# Shaping an antibody Fv against a bacterial metal-binding protein

The target was a metal-binding protein from Acidobacteriaceae. Its site was largely helical, with interspersed acidic and basic side chains and a small hydrophobic patch.

Target sequence: MKNPLKTYTSPWEGRLILACQKCQKKLKGNDDLHALAKLAKTVKRYNKLHPTKTLEIVNVPCMDLCPKNGVAVCDPCNPLRLSILRSAEDIERLER

Starting Fv: VH: QVQLVESGPGRVKPSQTLSLTCTVSGDSVSNGYYSWNWIRQPAGKELEWIGRIFMVEYTSYNPSLKSRVTISVDRSKNEFSLTLNSVTAADTAVYFCGRIRSYSEDAYWGQGTLVTVSS VL: AIQMTQSPSTLSASVGDRVTITCRASQDIDDYLAWYQQKPGKAPKLLIYDASSLQSGVPTRFSGSGSGTEFTLTISSLQPDDFASYYCQQTLNYPTFGRGTKVEIK

Predicted structure:
């Protein structure tokens, strides 16, 4: 193998989950789903409330899956599979 | 084992505010896996979901009750509560508090407390 | 609101009978459905979550099936402890319950 790219340590401390920013913006002003409108903030709170903090949200512009009342997400380790978070209670299902 | 115990007045006058407390033992009301829920059941009638609170601050309420309902958490006492304003005889029911994981997984309900709305 | 139509409203059965209770949702709820048992003066007890998943501690004679708009709770061989009321609940959005099915002794 000729000269591979040099690598550096990332600041991320857990599993990366890609989240659709467009989905989150559509939920602004929705009183019942406001936890999903700012998913990275909500997940940071989730991590603090658990003994093991394992999730890191990385926002991406759009995933071409546009749920009416949810946020499209992707585990980059399994990038061919998308999921829809329908409530904040679905966050723990990302760790299953 | 988790235990949930409802407490509050057994009778409330019409137009006043109903306030109930659920005391939690064996788990924390700030447990991020669970939502903390209220349901009610009028005598001889079906169950009605009132609302829930998740991660201390994220609430969702039954649209038919939303204008009159508040659910909140007291972390220091490990309790969560229900406030229902402007009650009428139609609010007479047994009220149950509960803990739910996800949408329905591990749902566990307290023994219930009867609230009667009467003069 | 998503309405749940539960049938029958009352069912008379004997110990050992196979009992089937059905529930229809007014719109597609995927598998967001729970089944509860309730005895007089007691809290509801979860039997089935996510339409077909058996809750821990619930006897295996209870099973749930269906998705979309049609759902079934089955008790394969009715036991004396099973005489109670049964409720379906959709859990997709603003949970709503069926009106219940009372299973009583024949």
């Amino acid at each position: 193998m000729k000269n591979p790219l040099k690598t550096y340590t990332s600041p991320w401390e857990g599993r990366l989950i890609l989240a659709c920013q467009k989905c989150q913006k559509k939920l602004k002003g929705n009183d019942d789903l406001h936890a999903l409108a700012k998913l990275a903030k909500t997940v940071k709170r989730y991590n603090k409330l658990h003994p093991t903090k394992t999730l890191e949200i990385v926002n991406v512009p759009c995933m071409d899956l546009c749920p009416k009342n949810g946020v499209a997400v992707c585990d980059p380790c399994n990038p061919l599979r998308l999921s829809i978070l329908r409530s904040a209670e679905d966050i723990e299902r990302l760790e299953r | 084992q988790v235990q949930l115990v409802e407490s509050g007045p057994g009778r409330v006058k019409p137009s006043q505010t109903l306030s109930l407390t659920c005391t939690v033992s064996g788990d924390s009301v700030s447990n991020g896996y669970y939502s903390w829920n209220w349901i009610r059941q009028p005598a001889g009638k079906e169950l009605e979901w009132i609302g829930r609170i998740f991660m201390v601050e994220y609430t969702s309420y039954n649209p038919s009750l939303k204008s009159r309902v508040t659910i909140s958490v007291d972390r220091s006492k490990n309790e969560f509560s229900l406030t229902l304003n402007s009650v009428t005889a139609a609010d007479t029911a047994v009220y149950f508090c509960g803990r739910i994981r996800s949408y329905s997984e591990d749902a566990y309900w307290g023994q219930g407390t009867l609230v009667t709305v009467s003069s | 609101a998503i309405q749940m139509t539960q049938s029958p409203s009352t069912l008379s059965a004997s110990v050992g009978d196979r009992v089937t209770i059905t529930c229809r949702a007014s719109q597609d709820i995927d598998d967001y459905l729970a089944w509860y048992q309730q005895k007089p003066g007691k809290a509801p007890k979860l039997l089935i979550y996510d339409a077909s998943s058996l809750q821990s501690g619930v006897p295996t004679r209870f099973s749930g099936s269906g998705s979309g708009t049609e759902f079934t709770l089955t008790i394969s061989s009715l036991q004396p402890d099973d005489f109670a009321s049964y409720y379906c609940q959709q859990t997709l959005n603003y949970p709503t319950f069926g009106r219940g099915t009372k299973v009583e002794i024949k």

Binder residues carry H: (heavy chain) or L: (light chain), and target residues have no prefix. Numbering runs sequentially along each chain, not by an antibody scheme. All structures and outcomes were predicted by computation, and none was checked by experiment.

## The acidic pair Glu89 and Asp90

Design 1 combined H:Arg52Tyr, H:Phe54Leu and H:Tyr58Arg, and its predicted affinity fell far below that of the starting Fv. In CDR-H2, H:Arg52 had formed a salt bridge with Glu89, H:Phe54 had rested against Ala88 and Glu89, and H:Tyr58 had covered His34, Ala35, Thr42 and Arg45. The variant could not be placed reliably, so disruption of these contacts was only a plausible cause.

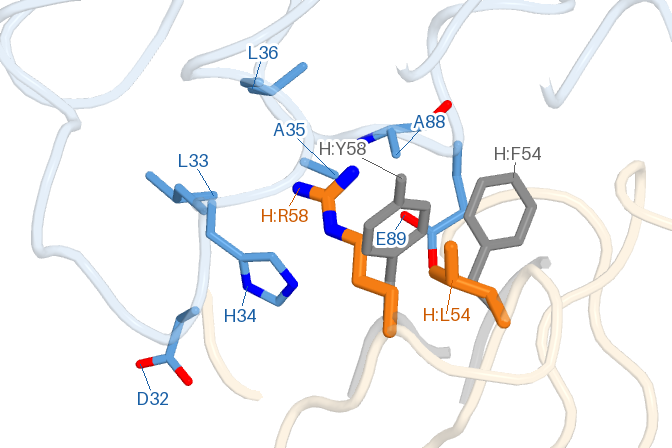
H:Tyr58Arg and H:Phe54Leu overlaid on the earlier pose near His34, Ala35, Ala88 and Glu89, with old side chains gray, new ones orange and target residues blue. Only one of the repeated predictions is pictured each time, with dashes for its possible hydrogen bonds; only those that persist from model to model count as bonds in the text.

Design 2 introduced H:Tyr103Arg: predicted binding improved over the start. In CDR-H3, the tyrosine's hydrogen bond to Asp90 became a salt bridge. Charge pairing apparently outweighed the loss of hydrogen bonds from H:Tyr58 to Thr42 and from H:Ser102 to Glu92. This design became the current lead.

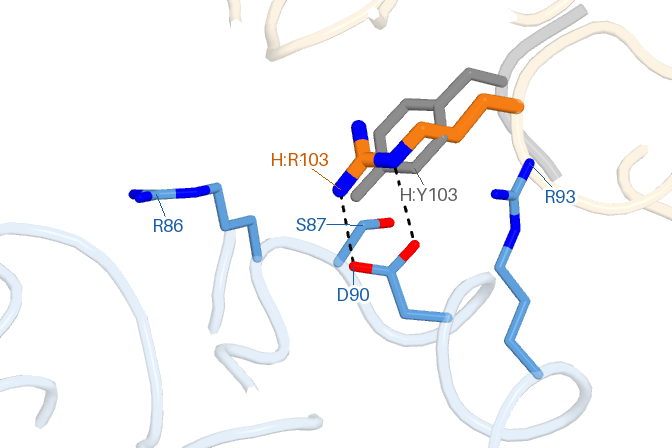
H:Tyr103Arg beside Arg86, Asp90 and Arg93.

## CDR-H1 and the surrounding loops

Given H:Gly32Ala, H:Tyr33Arg and L:Pro95Arg, design 3 was expected to surpass the current lead in binding. H:Ala32 exchanged glycine's backbone hydrogen bond to His50 for packing against Tyr46 and Leu49, suitable neighbours for a methyl group. H:Arg33, like the tyrosine, engaged His50 and Glu92, while L:Arg95 grazed Glu89 where proline had made no lasting contact. No single mutation could be credited, and all three were carried forward in the new lead.

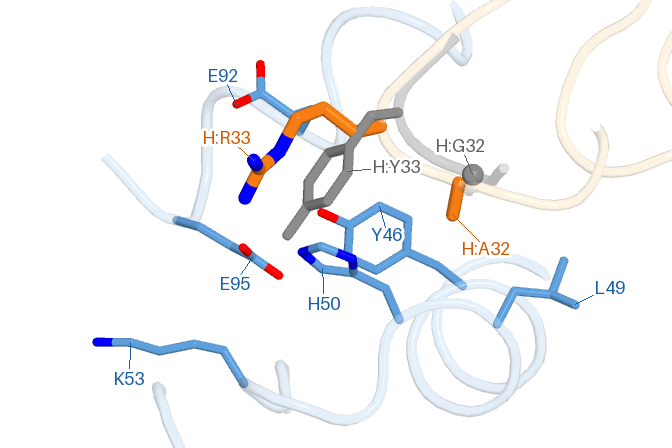
H:Tyr33Arg and H:Gly32Ala near Tyr46, Leu49, His50 and Glu92.

With H:Ser35Glu, design 4 seemed more loosely bound in the model than the current lead. A small serine at the edge of Glu89 gave way to a carboxylate, and H:Arg52 lost its packing there. Repulsion between the acids was the likely cause.

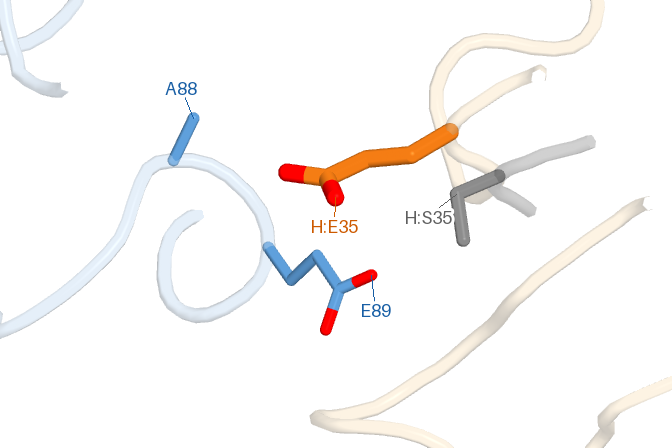
H:Ser35Glu beside Ala88 and Glu89.

Under H:Arg103His, H:Glu105Ser and L:Asp30Glu in design 5, interaction was predicted to be disfavoured relative to the current lead. Histidine reduced the Asp90 salt bridge to a hydrogen bond, and serine gave up the bridges to Arg93 and Arg96. L:Glu30 preserved the pairing with Arg86, so the lost CDR-H3 charges were the likelier explanation.

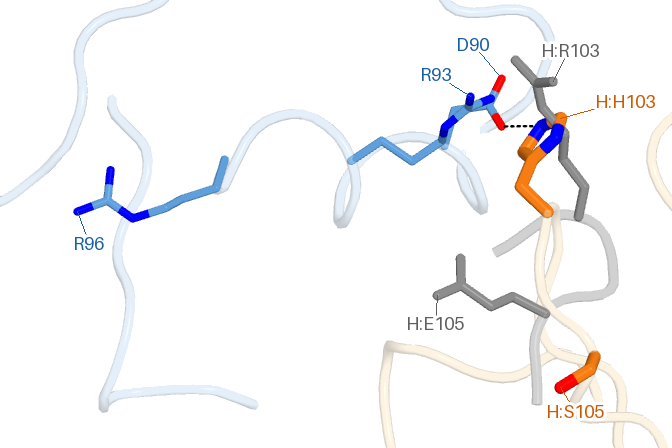
H:Arg103His and H:Glu105Ser with Asp90, Arg93 and Arg96.

Design 6, the reversion H:Ala32Gly, roughly retained the current lead's predicted affinity. Glycine only brushed Tyr46 and Leu49, suggesting that alanine's closer packing added little by itself. Design 3 remained the lead.

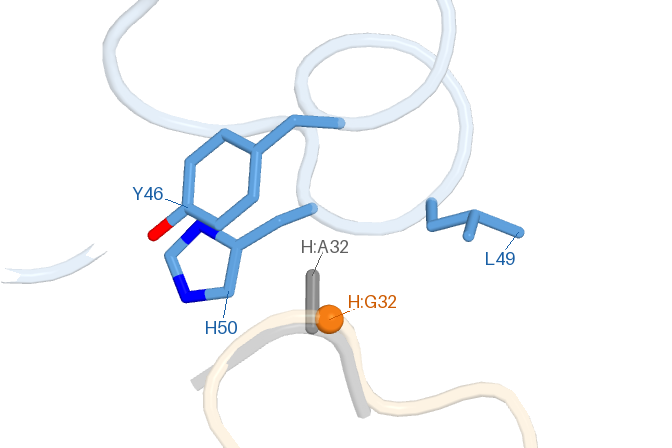
H:Ala32Gly near Tyr46, Leu49 and His50.

Design 7 combined H:Phe54Pro, H:Arg103Tyr and L:Tyr94His: predicted binding deteriorated sharply against the current lead. The replaced residues had supplied, respectively, packing against Ala88 and Glu89, the Asp90 salt bridge and a hydrogen bond to Asp32. Proline might also have distorted CDR-H2, but no dependable pose was available to show it.

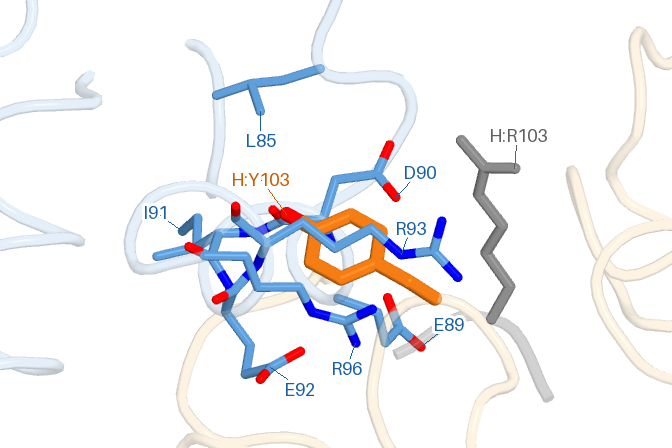
H:Arg103Tyr overlaid on the earlier pose near Glu89, Asp90 and Arg93.

Given H:Arg33Gln, L:Tyr32Arg and L:Leu92Thr, design 8 was expected to bind about as well as the current lead, and was not adopted. H:Gln33 lay against His50 and Glu92 without the His50 hydrogen bond, and L:Thr92 lost leucine's contact with Arg86. L:Arg32 gained an Asp90 salt bridge and a hydrogen bond to the Ile84 backbone, but set a positive charge against Arg86, where tyrosine had packed. Gains and losses may have cancelled.

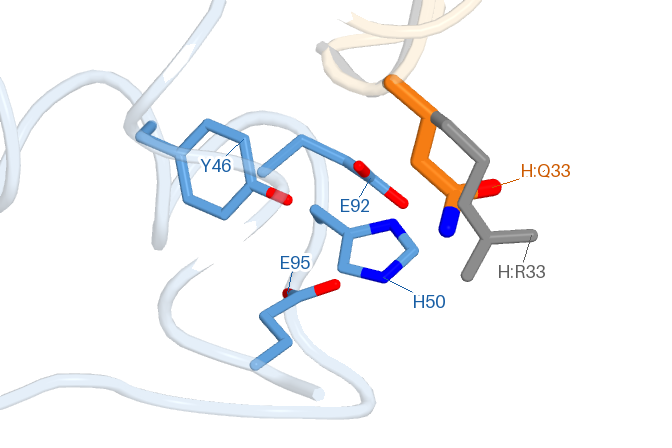
H:Arg33Gln with His50 and Glu92.

## CDR-H2 and the charged contacts around it

With H:Ser35Leu, H:Glu57Gln and L:Asp50Val, the modelled complex of design 9 seemed looser than the current lead. H:Gln57 replaced the Arg45 salt bridge with a hydrogen bond, and L:Val50 abandoned the bridge to Arg93. H:Leu35 pressed against Glu89 while H:Arg52 lost its hold there, suggesting that the larger side chain had crowded out the arginine.

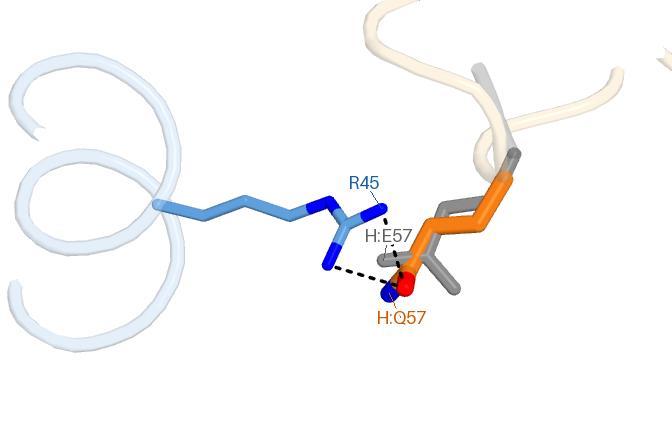
H:Glu57Gln beside Arg45.

Under H:Arg52Gly, H:Tyr58Phe and H:Ser102Lys in design 10, binding was predicted to be strongly disfavoured relative to the current lead. Glycine removed the side chain paired with Glu89, phenylalanine kept the ring that had covered His34 and Ala35, and lysine put a positive charge where serine had hydrogen-bonded to Arg93. Lost attraction and new repulsion were plausible, although the pose was too uncertain to tell.

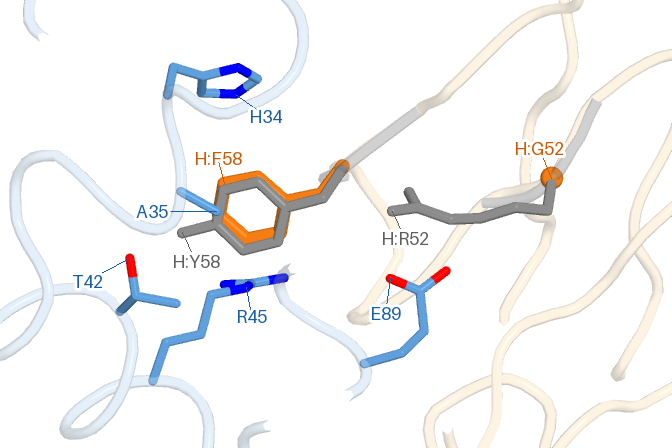
H:Tyr58Phe and H:Arg52Gly overlaid on the earlier pose near His34, Thr42, Arg45 and Glu89.

Design 11, L:Asp50Gln, kept approximately the predicted affinity of the current lead without replacing it. This CDR-L2 salt bridge to Arg93 dwindled to a glancing contact, and H:Ser102 lost its hydrogen bond to the same residue. Perhaps H:Glu105 was partner enough for Arg93, or a new hydrogen bond from H:Ser35 to Glu89 compensated.

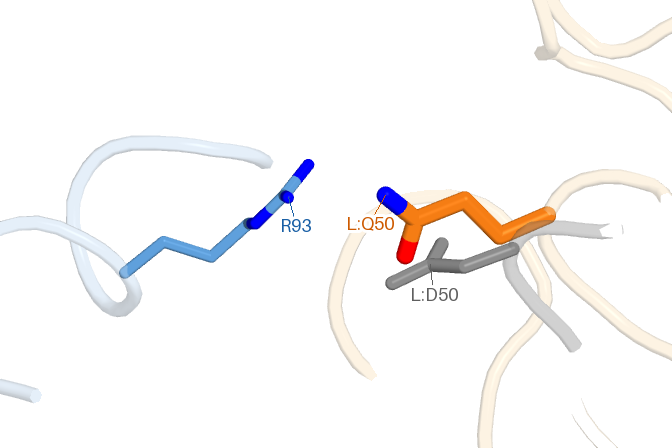
L:Asp50Gln beside Arg93.

Design 12 carried H:Arg52Lys, L:Tyr94Leu and L:Arg95Pro: predicted binding held steady, and the current lead stood. Lysine kept the Glu89 salt bridge and also paired with Asp32, suggesting that positive charge mattered more than arginine's shape. L:Leu94 maintained packing and hydrogen bonding with Asp32, now through backbone, while L:Pro95 traded a faint contact with Glu89 for one with Asp32.

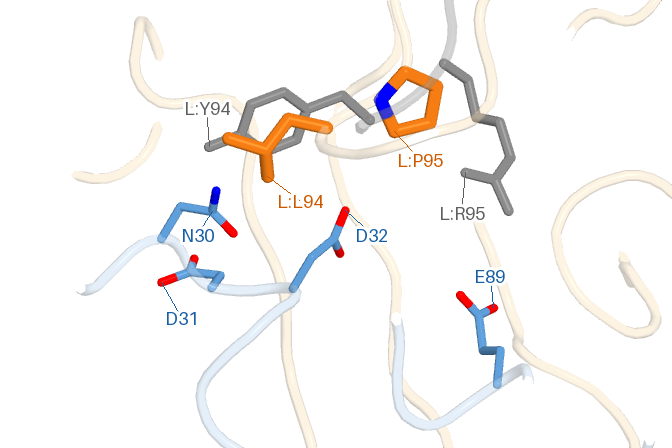
L:Tyr94Leu and L:Arg95Pro near Asn30, Asp32 and Glu89.

Given H:Arg52His, H:Val56Tyr and H:Ser102Gln, design 13 was expected to fall far short of the current lead in binding. Histidine, usually uncharged, scarcely reached Glu89, and H:Glu105 lost its bridge to Arg96. H:Tyr56 enlarged valine's slight Arg45 contact into packing with Arg45 and Leu49, and H:Gln102 hydrogen-bonded to Glu92 as well as Arg93. These additions apparently could not repay the lost charge pairs.

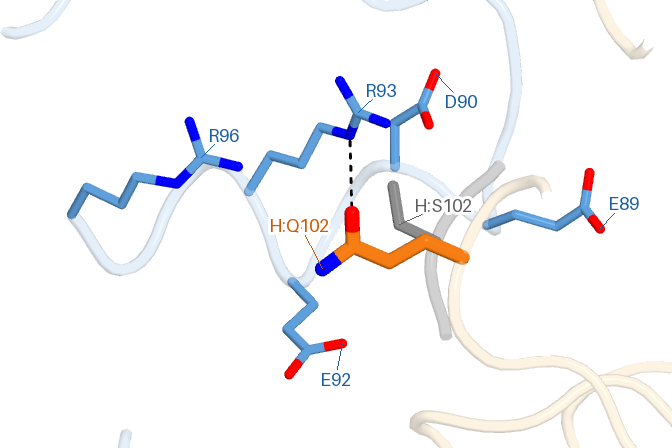
H:Ser102Gln with Glu89, Glu92, Arg93 and Arg96.

## Around Glu92 and Arg45

With H:Arg101Lys, design 14 seemed about as tightly bound in the model as the current lead, which was kept. Lysine still lay against Glu92 and near the like-charged Arg96, but lacked arginine's salt bridge to Glu92. That bridge therefore appeared dispensable.

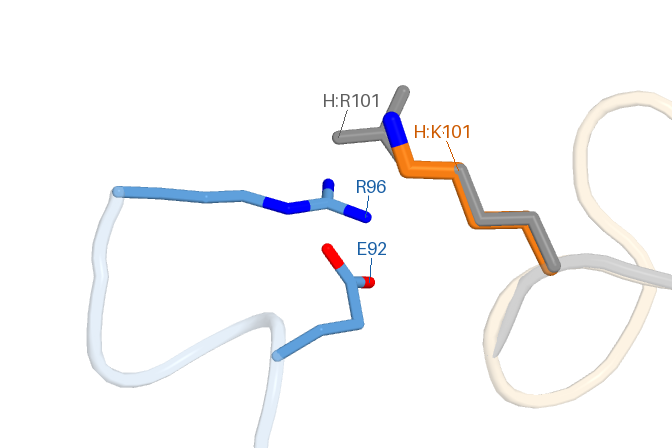
H:Arg101Lys with Glu92 and Arg96.

Under H:Arg52Glu, H:Glu57Ser and H:Tyr58Asp in design 15, the predicted interaction was heavily disfavoured compared with the current lead. The mutations reversed the charge facing Glu89, removed the acid paired with Arg45 and replaced a broad aromatic contact with a short carboxylate. No trustworthy pose emerged, so repulsion from Glu89 remained an inference.

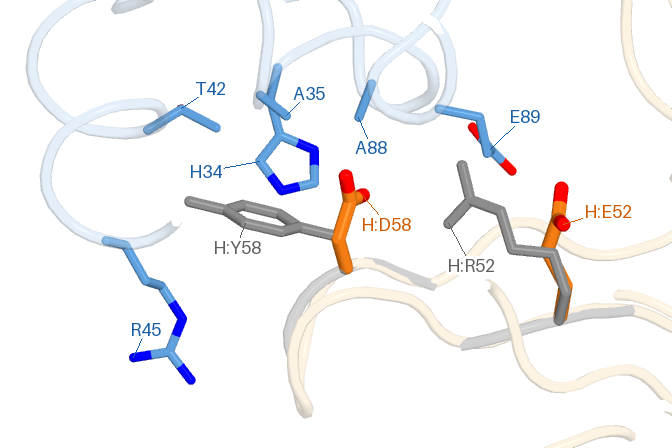
H:Tyr58Asp and H:Arg52Glu overlaid on the earlier pose near His34, Arg45 and Glu89.

Design 16, the reversion H:Arg33Tyr, left predicted affinity about level with the current lead and was not carried forward. Tyrosine preserved the His50 hydrogen bond and Glu92 packing, and added a hydrogen bond to Glu95. Positive charge seemed unnecessary here.

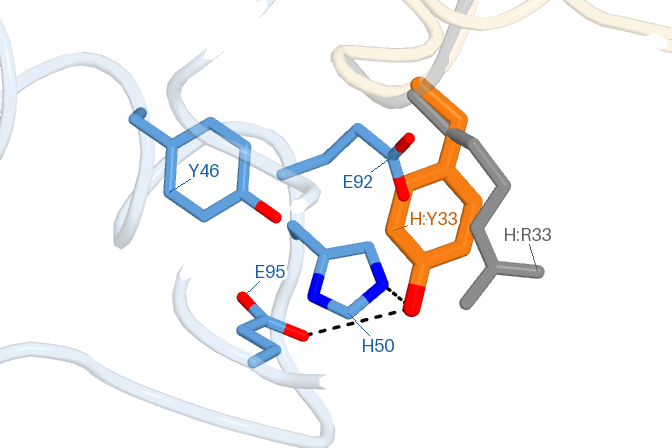
H:Arg33Tyr near His50, Glu92 and Glu95.

Design 17 introduced H:Tyr58Ile: computed binding held about steady, leaving the current lead in place. Isoleucine touched only Ala35, whereas the ring had also reached His34, Thr42 and Arg45. A smaller hydrophobic side chain apparently sufficed.

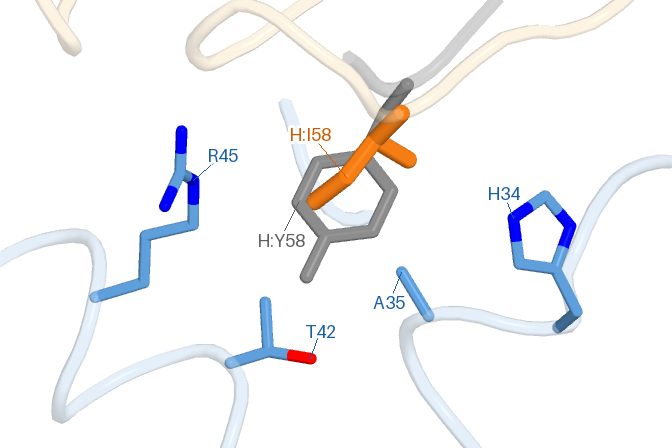
H:Tyr58Ile with His34, Ala35, Thr42 and Arg45.

## The whole interface

Design 3 was the best overall, carrying H:Gly32Ala, H:Tyr33Arg, H:Tyr103Arg and L:Pro95Arg. It was predicted to bind far better than the start, with moderate confidence in the modelled interface.

Final Fv: VH: QVQLVESGPGRVKPSQTLSLTCTVSGDSVSNARYSWNWIRQPAGKELEWIGRIFMVEYTSYNPSLKSRVTISVDRSKNEFSLTLNSVTAADTAVYFCGRIRSRSEDAYWGQGTLVTVSS VL: AIQMTQSPSTLSASVGDRVTITCRASQDIDDYLAWYQQKPGKAPKLLIYDASSLQSGVPTRFSGSGSGTEFTLTISSLQPDDFASYYCQQTLNYRTFGRGTKVEIK

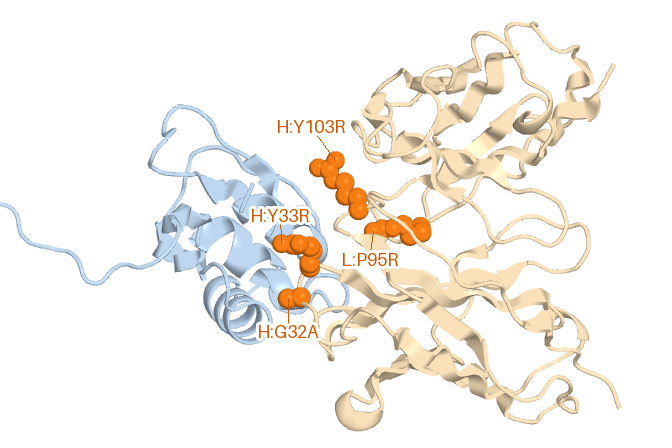
The final complex, with the target pale blue, the binder pale orange and side chains that differ from the start as orange spheres.

The predictions favoured positive side chains facing Glu89 and Asp90. H:Arg103 gave the only gain traced to a single mutation. At H:52, arginine or lysine served, whereas every design with another residue there fared far worse, although always alongside other mutations. The neighbouring H:35 seemed best kept small and neutral.

The favoured design also kept H:Glu57 facing Arg45, H:Glu105 facing Arg93 and Arg96, H:Phe54 against Ala88, and H:Met55 on the Tyr46 and Leu49 patch, though none was tested alone. H:32, H:33, H:58, H:101 and L:50 each tolerated a substitution, and the source of design 3's gain stayed unresolved. The predictions argued against placing acids or extra bulk beside Glu89, and against stripping the charge pairs at H:52, H:103 and H:105.